# Mutating a minibinder against a Knr4/Smi1-like protein

An isoleucine on a surface loop, followed by a leucine and a proline, gives this site a distinctive hydrophobic ridge, with aspartates and aromatic side chains nearby. The target is a Knr4/Smi1-like domain-containing protein from Bacillales, and the binder is a helical miniprotein of 79 residues. Every structure and outcome here comes from comparing computed complexes, and none is measured.

Target sequence: MSNPFEALISKIRGSKTSVDGNVHIKNEKYQFTFYFSNESITDTKEKLKSFELPEDYVSFLSHYESATVFKSAKHNSGGYDVLSTELVIGYWKGYSIDHPYYPIVWSDISNSCICVDQDRIHSGKGYLTWVGSILPDDTIDIDLTFTELLEQLIEHDGIEFWDQPIGEEE

Starting binder: SGLDKYFKEYIKLLGLEEIDFSGLDPDKVMKDLNKNEPKLLERLKEMLPEIKDPDEIKKYAEKVKKRIYNYVKIQKKKQ

Modelled complex:
């Protein structure tokens, strides 16, 4: 019925266009795209049946197959990818991401994953963990839900507001 | 190149800066990583002194090599 992420998307500053349900927003610094899902949520859940899915992430997947956020306006580079189902599985396998984690957002800023920690879905404190792509124990608990992560990225203008294990000062 | 500064800092931390990543050839990179494995293991022992078991350090190194391989593979696809 109503899309709870429309309110979040409305906070993104820029010129908005919509084609076939895909929402593209561009301002002088960044561009954002939310790709419409043509797949039923039942089929999406079947593809991800190996994972426990948080309710807010399921709500996102019921409307969008993927998104790109905070890509540079000029080159569409950097920023973050909210991963499609195929890429969730592909990055999970390719980076050998261990239980309890599976990736749902890729950071092109630090070439790293933001993962659902399946052990924390019901903790009441948020369930996301940043997982570095090179060192196996390189993790930072973000303690946000997926919805809260997107809200905080918008609030912080796309900056990686969590500490990095090998951080670059920007 | 297709290599970011964050990746370059990990390579420097791991003592692997002599490996040529610029061609984005994952198989060549893996061969070079395997050639440099003794240096990688020595560096990891220094970074992770709490890990006493040599088998655990070796497992860590294997995961690092696989992750570097996959990073290079992904960067090649982005070109």
């Amino acid at each position: 019925m109503s899309n709870p992420f429309e309110a979040l998307i409305s906070k993104i500053r820029g010129s908005k266009t919509s084609v076939d349900g895909n929402v593209h927003i561009k301002n002088e610094k960044y561009q954002f795209t939310f790709y419409f899902s043509n797949e039923s949520i039942t089929d999406t859940k079947e593809k991800l049946k190996s994972f426990e899915l948080p309710e807010d992430y399921v709500s996102f997947l019921s409307h969008y197959e993927s998104a790109t956020v905070f890509k540079s306006a000029k080159h569409n580079s950097g920023g973050y990818d909210v991963l499609s189902t195929e890429l969730v599985i592909g990055y999970w396998k390719g980076y050998s991401i261990d239980h309890p984690y599976y990736p749902i957002v890729w950071s092109d800023i630090s070439n790293s994953c933001i993962c659902v920690d399946q052990d924390r879905i019901h903790s009441g404190k948020g369930y996301l963990t940043w997982v570095g792509s090179i060192l196996p124990d390189d993790t930072i608990d973000i303690d946000l839900t997926f919805t809260e992560l997107l809200e905080q990225l918008i609030e912080h203008d796309g900056i990686e507001f969590w500490d990095q294990p090998i951080g670059e000062e920007e | 190149s297709g290599l970011d500064k964050y990746f370059k800092e990990y390579i420097k931390l791991l003592g692997l800066e002599e490996i040529d990543f610029s061609g984005l050839d994952p198989d060549k990179v893996m061969k070079d990583l395997n050639k440099n494995e003794p240096k990688l293991l020595e560096r990891l022992k220094e970074m992770l002194p709490e890990i006493k078991d040599p088998d655990e350090i070796k497992k860590y190194a294997e995961k690092v090599k696989k992750r570097i391989y996959n990073y290079v593979k992904i960067q090649k696809k982005k070109q």

The binder meets the ridge, target Ile134, Leu135 and Pro136, with helices 1 and 3. All mutations are in the binder, and each mutant is built on and compared with the incumbent, the best design so far.

## Helix 1 and the target's C-terminal tail

Mutant 1 combines K5E, Y6R and L14F, which together are expected to weaken the complex greatly. In the incumbent's helix 1, Lys5 forms a salt bridge with target Glu170, Tyr6 rests on target Ser110, and Leu14 lies against target Leu135. The mutant has no reliable placement, so its contacts are unknown. Charge repulsion at position 5 or crowding at 14 could contribute, but neither is isolated.

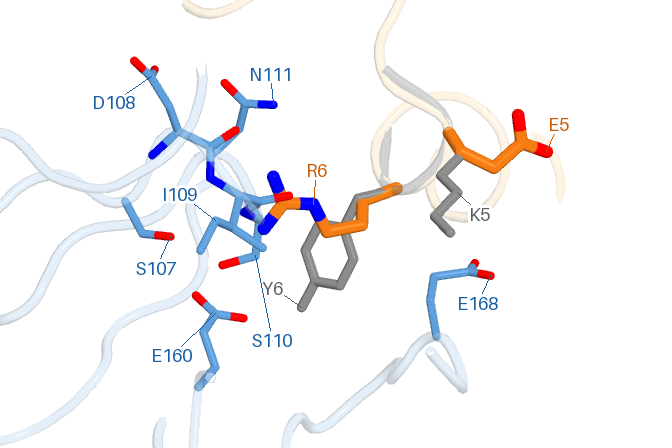
Y6R and K5E, laid onto the incumbent's pose near target Ser110, Asn111 and Glu168, with old side chains gray, new ones orange and target residues blue. In every panel, a dashed line is a polar contact in that particular model; a bond that most other predictions lack is treated as absent in the text.

In mutant 2, K5E, E50D and K59E are predicted to be highly detrimental to binding. The binder's Glu50, in a loop, and Lys59, in helix 3, have no steady partner on the target, leaving the Lys5 salt bridge as the only direct contact at stake. No dependable pose emerges. Making the binder more negative may suit this acidic target poorly, though the three mutations cannot be separated here.

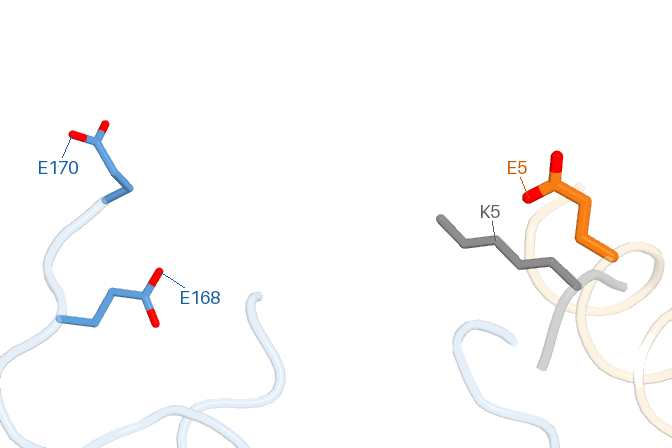
K5E beside target Glu168 and Glu170.

## Helix 3 and the loop around Ile134

Carrying K63N, V64W and R67S, mutant 3 has a weaker predicted interaction than the incumbent. Before mutation, the binder's Lys63 pairs with target Asp98 and, like Val64, touches target Pro136. Its Arg67 lies along target Ser133 and Ile134 and hydrogen-bonds to the backbone of Gly132 and Leu135.

The mutant binder docks differently. Asn63 hydrogen-bonds to target Tyr91 and Tyr95 and touches Trp106, while Trp64 and Ser67 both settle against target Tyr95 and Ile134, with Ser67 also bonding to Ser133. These new contacts apparently do not repay the loss of the original arrangement.

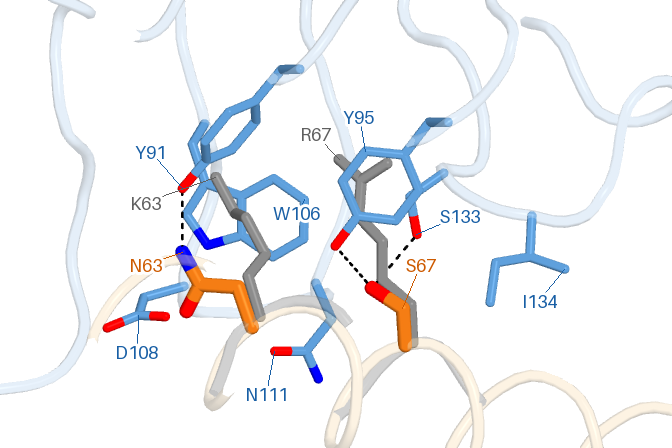
R67S and K63N near target Tyr91, Tyr95, Trp106 and Ile134, with the old binder laid onto the new pose.

Mutant 4, R67H alone, is judged far worse in predicted binding. Its position on the target is unresolved. Histidine is shorter than arginine and mostly uncharged, so it probably cannot reproduce the hydrogen bonds to the target's loop backbone.

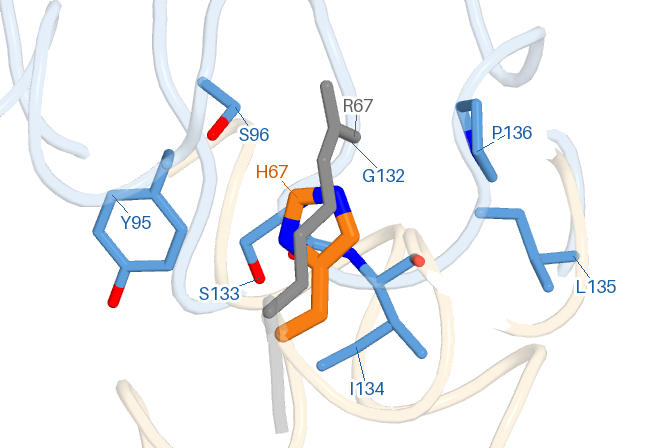
R67H laid onto the incumbent's pose, near target Gly132, Ser133, Ile134 and Leu135.

Mutant 5, Y71D, is expected to weaken the complex severely. The binder's Tyr71, one helical turn beyond Arg67, packs against target Asn111, whereas the aspartate version cannot be placed with confidence. A plausible reason is that a charged carboxylate is costly to bury between target Tyr95, Trp106 and Ile134.

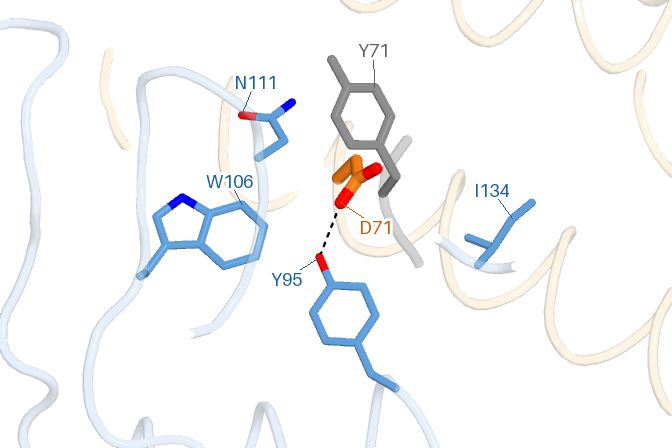
Y71D among target Tyr95, Trp106, Asn111 and Ile134.

In mutant 6, R67V is predicted to do great harm to binding. Again the model finds no convincing pose. Valine offers a hydrophobic surface to target Ile134 but has neither arginine's reach nor its hydrogen-bond donors, which suggests that packing alone is insufficient here.

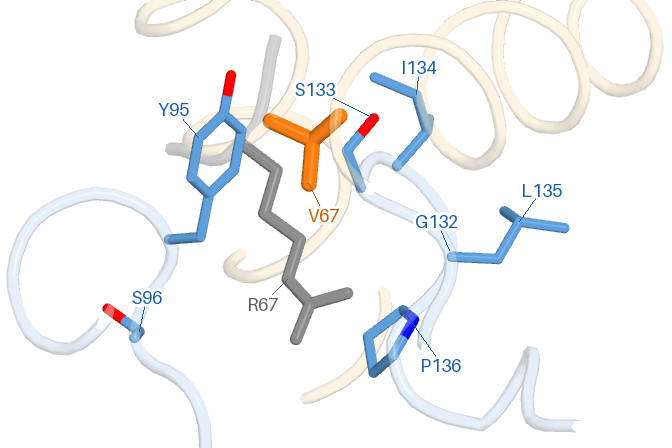
R67V laid onto the incumbent's pose, near target Tyr95, Ser133, Ile134 and Leu135.

With V64W and Q75T, mutant 7 forms a much weaker modelled interaction. The incumbent's Val64 sits against target Pro136, and its Gln75 hydrogen-bonds to target Asn111. Tryptophan may be too large for the first position, or threonine too short for the second. With the docking uncertain, neither explanation can be singled out.

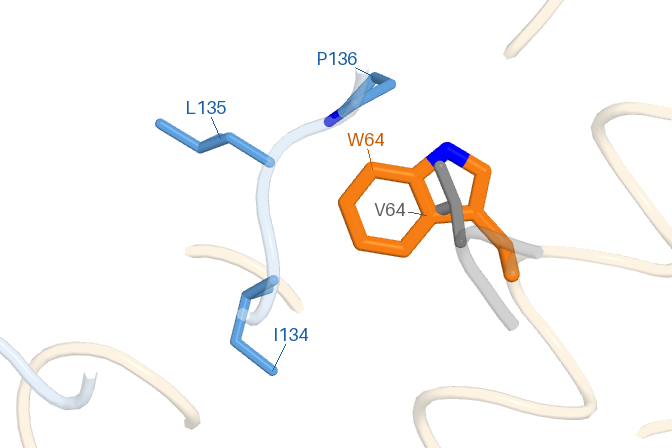
V64W facing target Ile134, Leu135 and Pro136.

For mutant 8, K59E, predicted binding is judged about equivalent, and the incumbent stays. Neither lysine nor glutamate at this helix 3 position holds a steady contact, although the binder's Tyr71 picks up target Ile134. The result shifts suspicion in mutant 2 toward K5E, E50D or the combination.

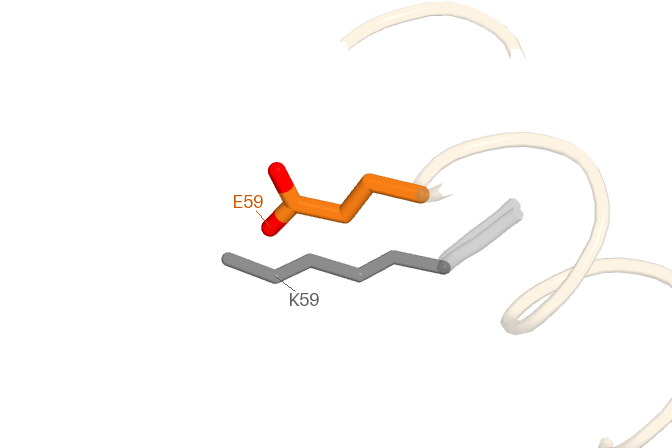
K59E, with no target residue close enough to be drawn.

Mutant 9, R67E, is expected to destabilize the complex sharply. It yields no trustworthy pose. Glutamate cannot donate hydrogen bonds to the target's backbone carbonyls and would probably repel them. Together with histidine and valine, it points to a need for arginine's long, positive, hydrogen-donating side chain.

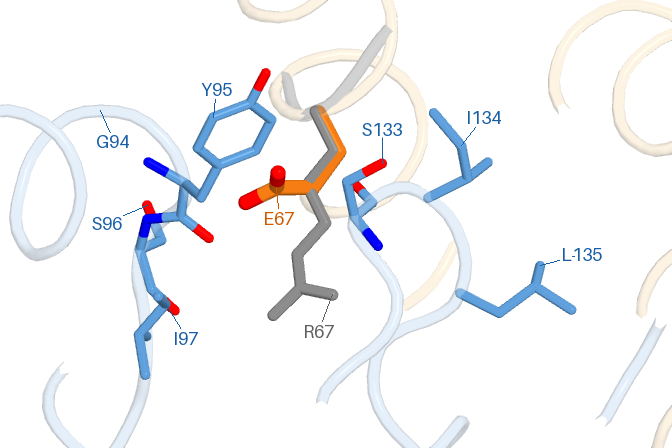
R67E laid onto the incumbent's pose, near target Tyr95, Ser96, Ser133 and Ile134.

## The edges of the interface

In mutant 10, E9K, L14Q and K78H are predicted to be very damaging to binding. The binder's Glu9, in helix 1, has no regular target contact, but Leu14 covers target Leu135, and Lys78, at the end of helix 3, pairs with target Asp108. The mutant's placement is unclear. A polar glutamine on the ridge and a lost salt bridge are both plausible costs.

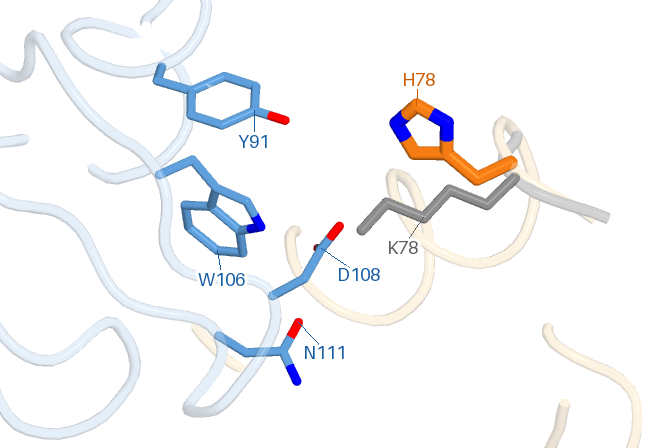
K78H laid onto the incumbent's pose, near target Tyr91, Trp106 and Asp108.

Carrying K63L and I74K, mutant 11 has a far weaker predicted interaction. Leucine removes the charge that the binder's Lys63 presents to target Asp98, while lysine adds a charge where Ile74 lies on the ring of target Tyr95. No well-defined complex results, and either mismatch in helix 3 could be responsible.

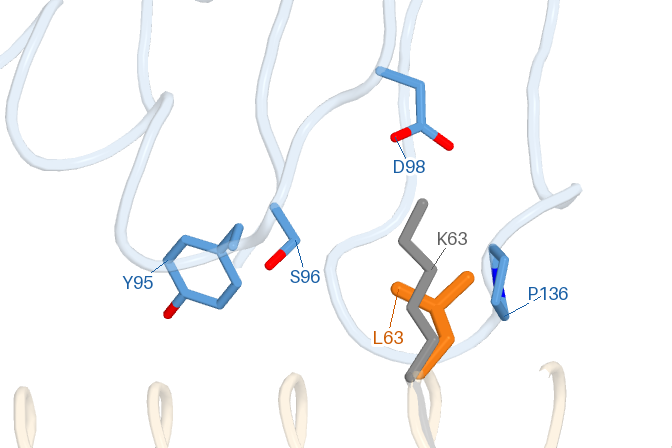
K63L laid onto the incumbent's pose, near target Ser96, Asp98 and Pro136.

## Around target Asn111, Asp138 and Tyr95

Mutant 12, Y71F, is judged better in predicted binding and becomes the incumbent. The binder's Phe71 packs against target Asn111 just as tyrosine does. Elsewhere, its Arg67 gains contact with target Pro136 and its Asn70 with target Tyr95, while Tyr6 leaves target Ser110. The tyrosine hydroxyl has no recorded hydrogen bond to the target, so removing it may make the ring easier to bury. That reading also fits the aspartate result.

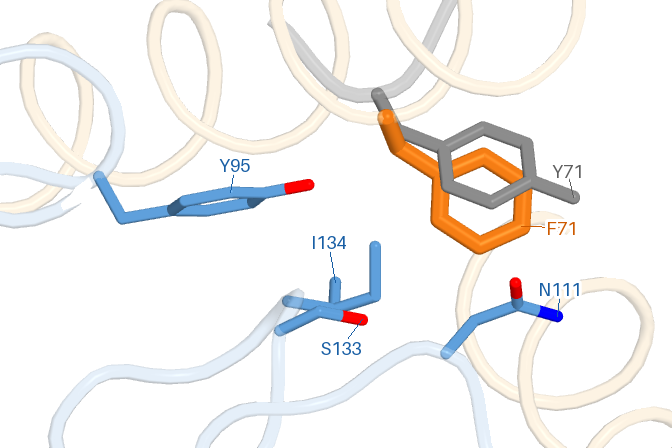
Y71F among target Tyr95, Asn111, Ser133 and Ile134.

Mutant 13 adds D4S, Y6K and Y10R, which are expected to strengthen the complex greatly, and all three are carried forward. In the binder's N-terminal loop, Asp4 hydrogen-bonds only to target Asn111, whereas Ser4 bonds to it through both side chain and backbone and also engages target Ser110. In helix 1, Lys6 replaces a now idle tyrosine, touching target Ser110 and Trp130 and pairing with Asp163. Arg10 turns tyrosine's hydrogen bond with target Asp138 into a salt bridge, keeping Ile134 but giving up Leu135.

The binder's Ile11 and Met47 also reach the ridge. Its Lys63 loses the bridge to target Asp98, and Arg67 leaves target Tyr95 and trades a backbone bond from Leu135 to Ser133. Better charge matching is a likely contributor, but no single mutation can take the credit.

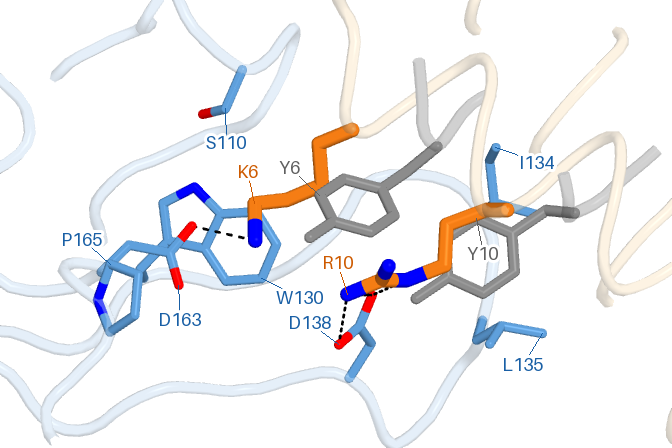
Y10R and Y6K near target Trp130, Ile134, Asp138 and Asp163.

In mutant 14, G2Q, L14W and V64Y are predicted to impair binding heavily. The incumbent's Gly2, in the N-terminal loop, only grazes target Asn111, Leu14 rests on target Leu135, and Val64 brushes the ridge. All three replacements are bulkier, and the binder no longer docks consistently. Crowding is a reasonable guess, in keeping with the earlier aromatic mutations at 14 and 64, though none is tested alone.

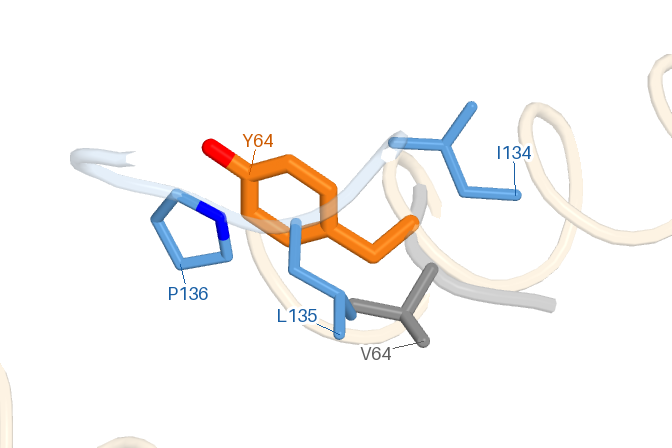
V64Y facing target Ile134, Leu135 and Pro136.

With N70F and F71V in helix 3, mutant 15 forms a stronger predicted interaction and takes over as incumbent. The binder's Asn70 touches target Gly94 and hydrogen-bonds to its backbone, whereas Phe70 spreads across target Tyr91, Gly94 and Tyr95. Phe71, which in the outgoing incumbent reaches target Tyr95, Trp106 and Asn111, shrinks to a valine touching only Asn111.

Elsewhere, the binder's Gly2 gains a backbone bond to target Asn111, Lys6 shifts from target Ser110 to Gly132, and Arg10 reaches target Leu135. Ile11 leaves the ridge, and Arg67 loses its bond to target Gly132. Moving the ring one position may fit the target's aromatic patch better, but the two mutations are tested only as a pair.

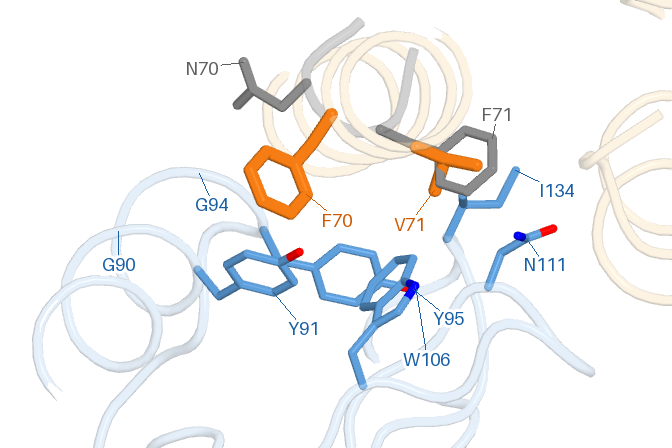
F71V and N70F against target Tyr91, Gly94, Tyr95 and Asn111.

For mutant 16, S4D and R10F, predicted binding is judged about equal, so neither mutation is kept. The binder's Asp4 still touches target Ser110 and bonds to Asn111, but lacks serine's fuller hydrogen-bond network. Phe10 gives up the salt bridge with target Asp138 and lies along Ser133, Ile134 and Leu135. Meanwhile, the binder's Gln75 bonds to target Asn111, and Lys6 leaves target Trp130 and Gly132. Added packing may offset the lost polar contacts.

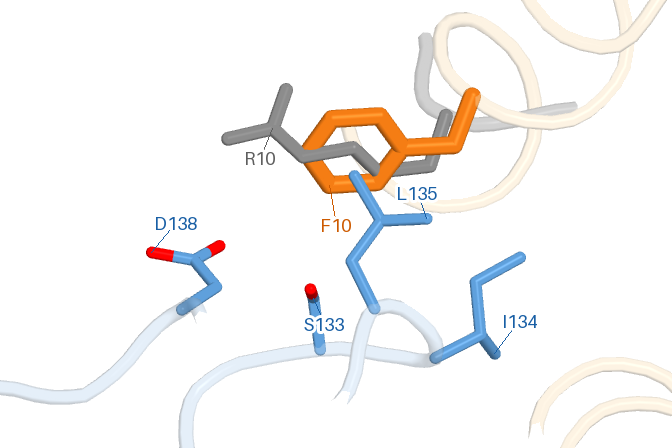
R10F beside target Ser133, Ile134, Leu135 and Asp138.

## The interface as a whole

The best design is mutant 15, which differs from the start by D4S, Y6K, Y10R, N70F and Y71V. Its predicted binding is far better than that of the starting binder, and its interface is modelled with confidence.

Final binder: SGLSKKFKERIKLLGLEEIDFSGLDPDKVMKDLNKNEPKLLERLKEMLPEIKDPDEIKKYAEKVKKRIYFVVKIQKKKQ

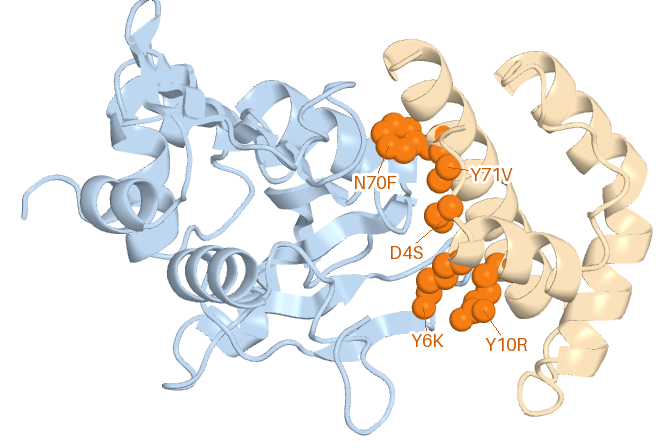
The final complex, with the target pale blue, the binder pale orange and side chains that differ from the start as orange spheres.

The predictions favor a binder that covers the target's Ile134 to Pro136 ridge with nonpolar surface, supplied here by Phe7, Leu14, Tyr60 and Ile68. Arg67 has the clearest support, combining packing on target Ile134 with hydrogen bonds to loop backbone. Position 71 does best with a nonpolar side chain: phenylalanine, or valine when Phe70 covers target Tyr91 and Tyr95. Ile74 completes that patch against target Tyr91 and Trp106.

Around this core, the favored design presents positive side chains to target aspartates: Lys6 to Asp138 and Asp163, Arg10 to Asp138, Lys63 to Asp98, and Lys78 to Asp81 and Asp108. A small hydrogen-bonding residue at position 4 suits target Ser110 and Asn111. Positions 4 and 10 have some latitude, since aspartate and phenylalanine together do about as well.

The predictions argue most firmly against replacing Arg67 or putting aspartate at 71. On the weaker evidence of combined mutations, they also disfavor glutamate at 5, aromatic bulk at 14 or 64, glutamine at 14 and lysine at 74.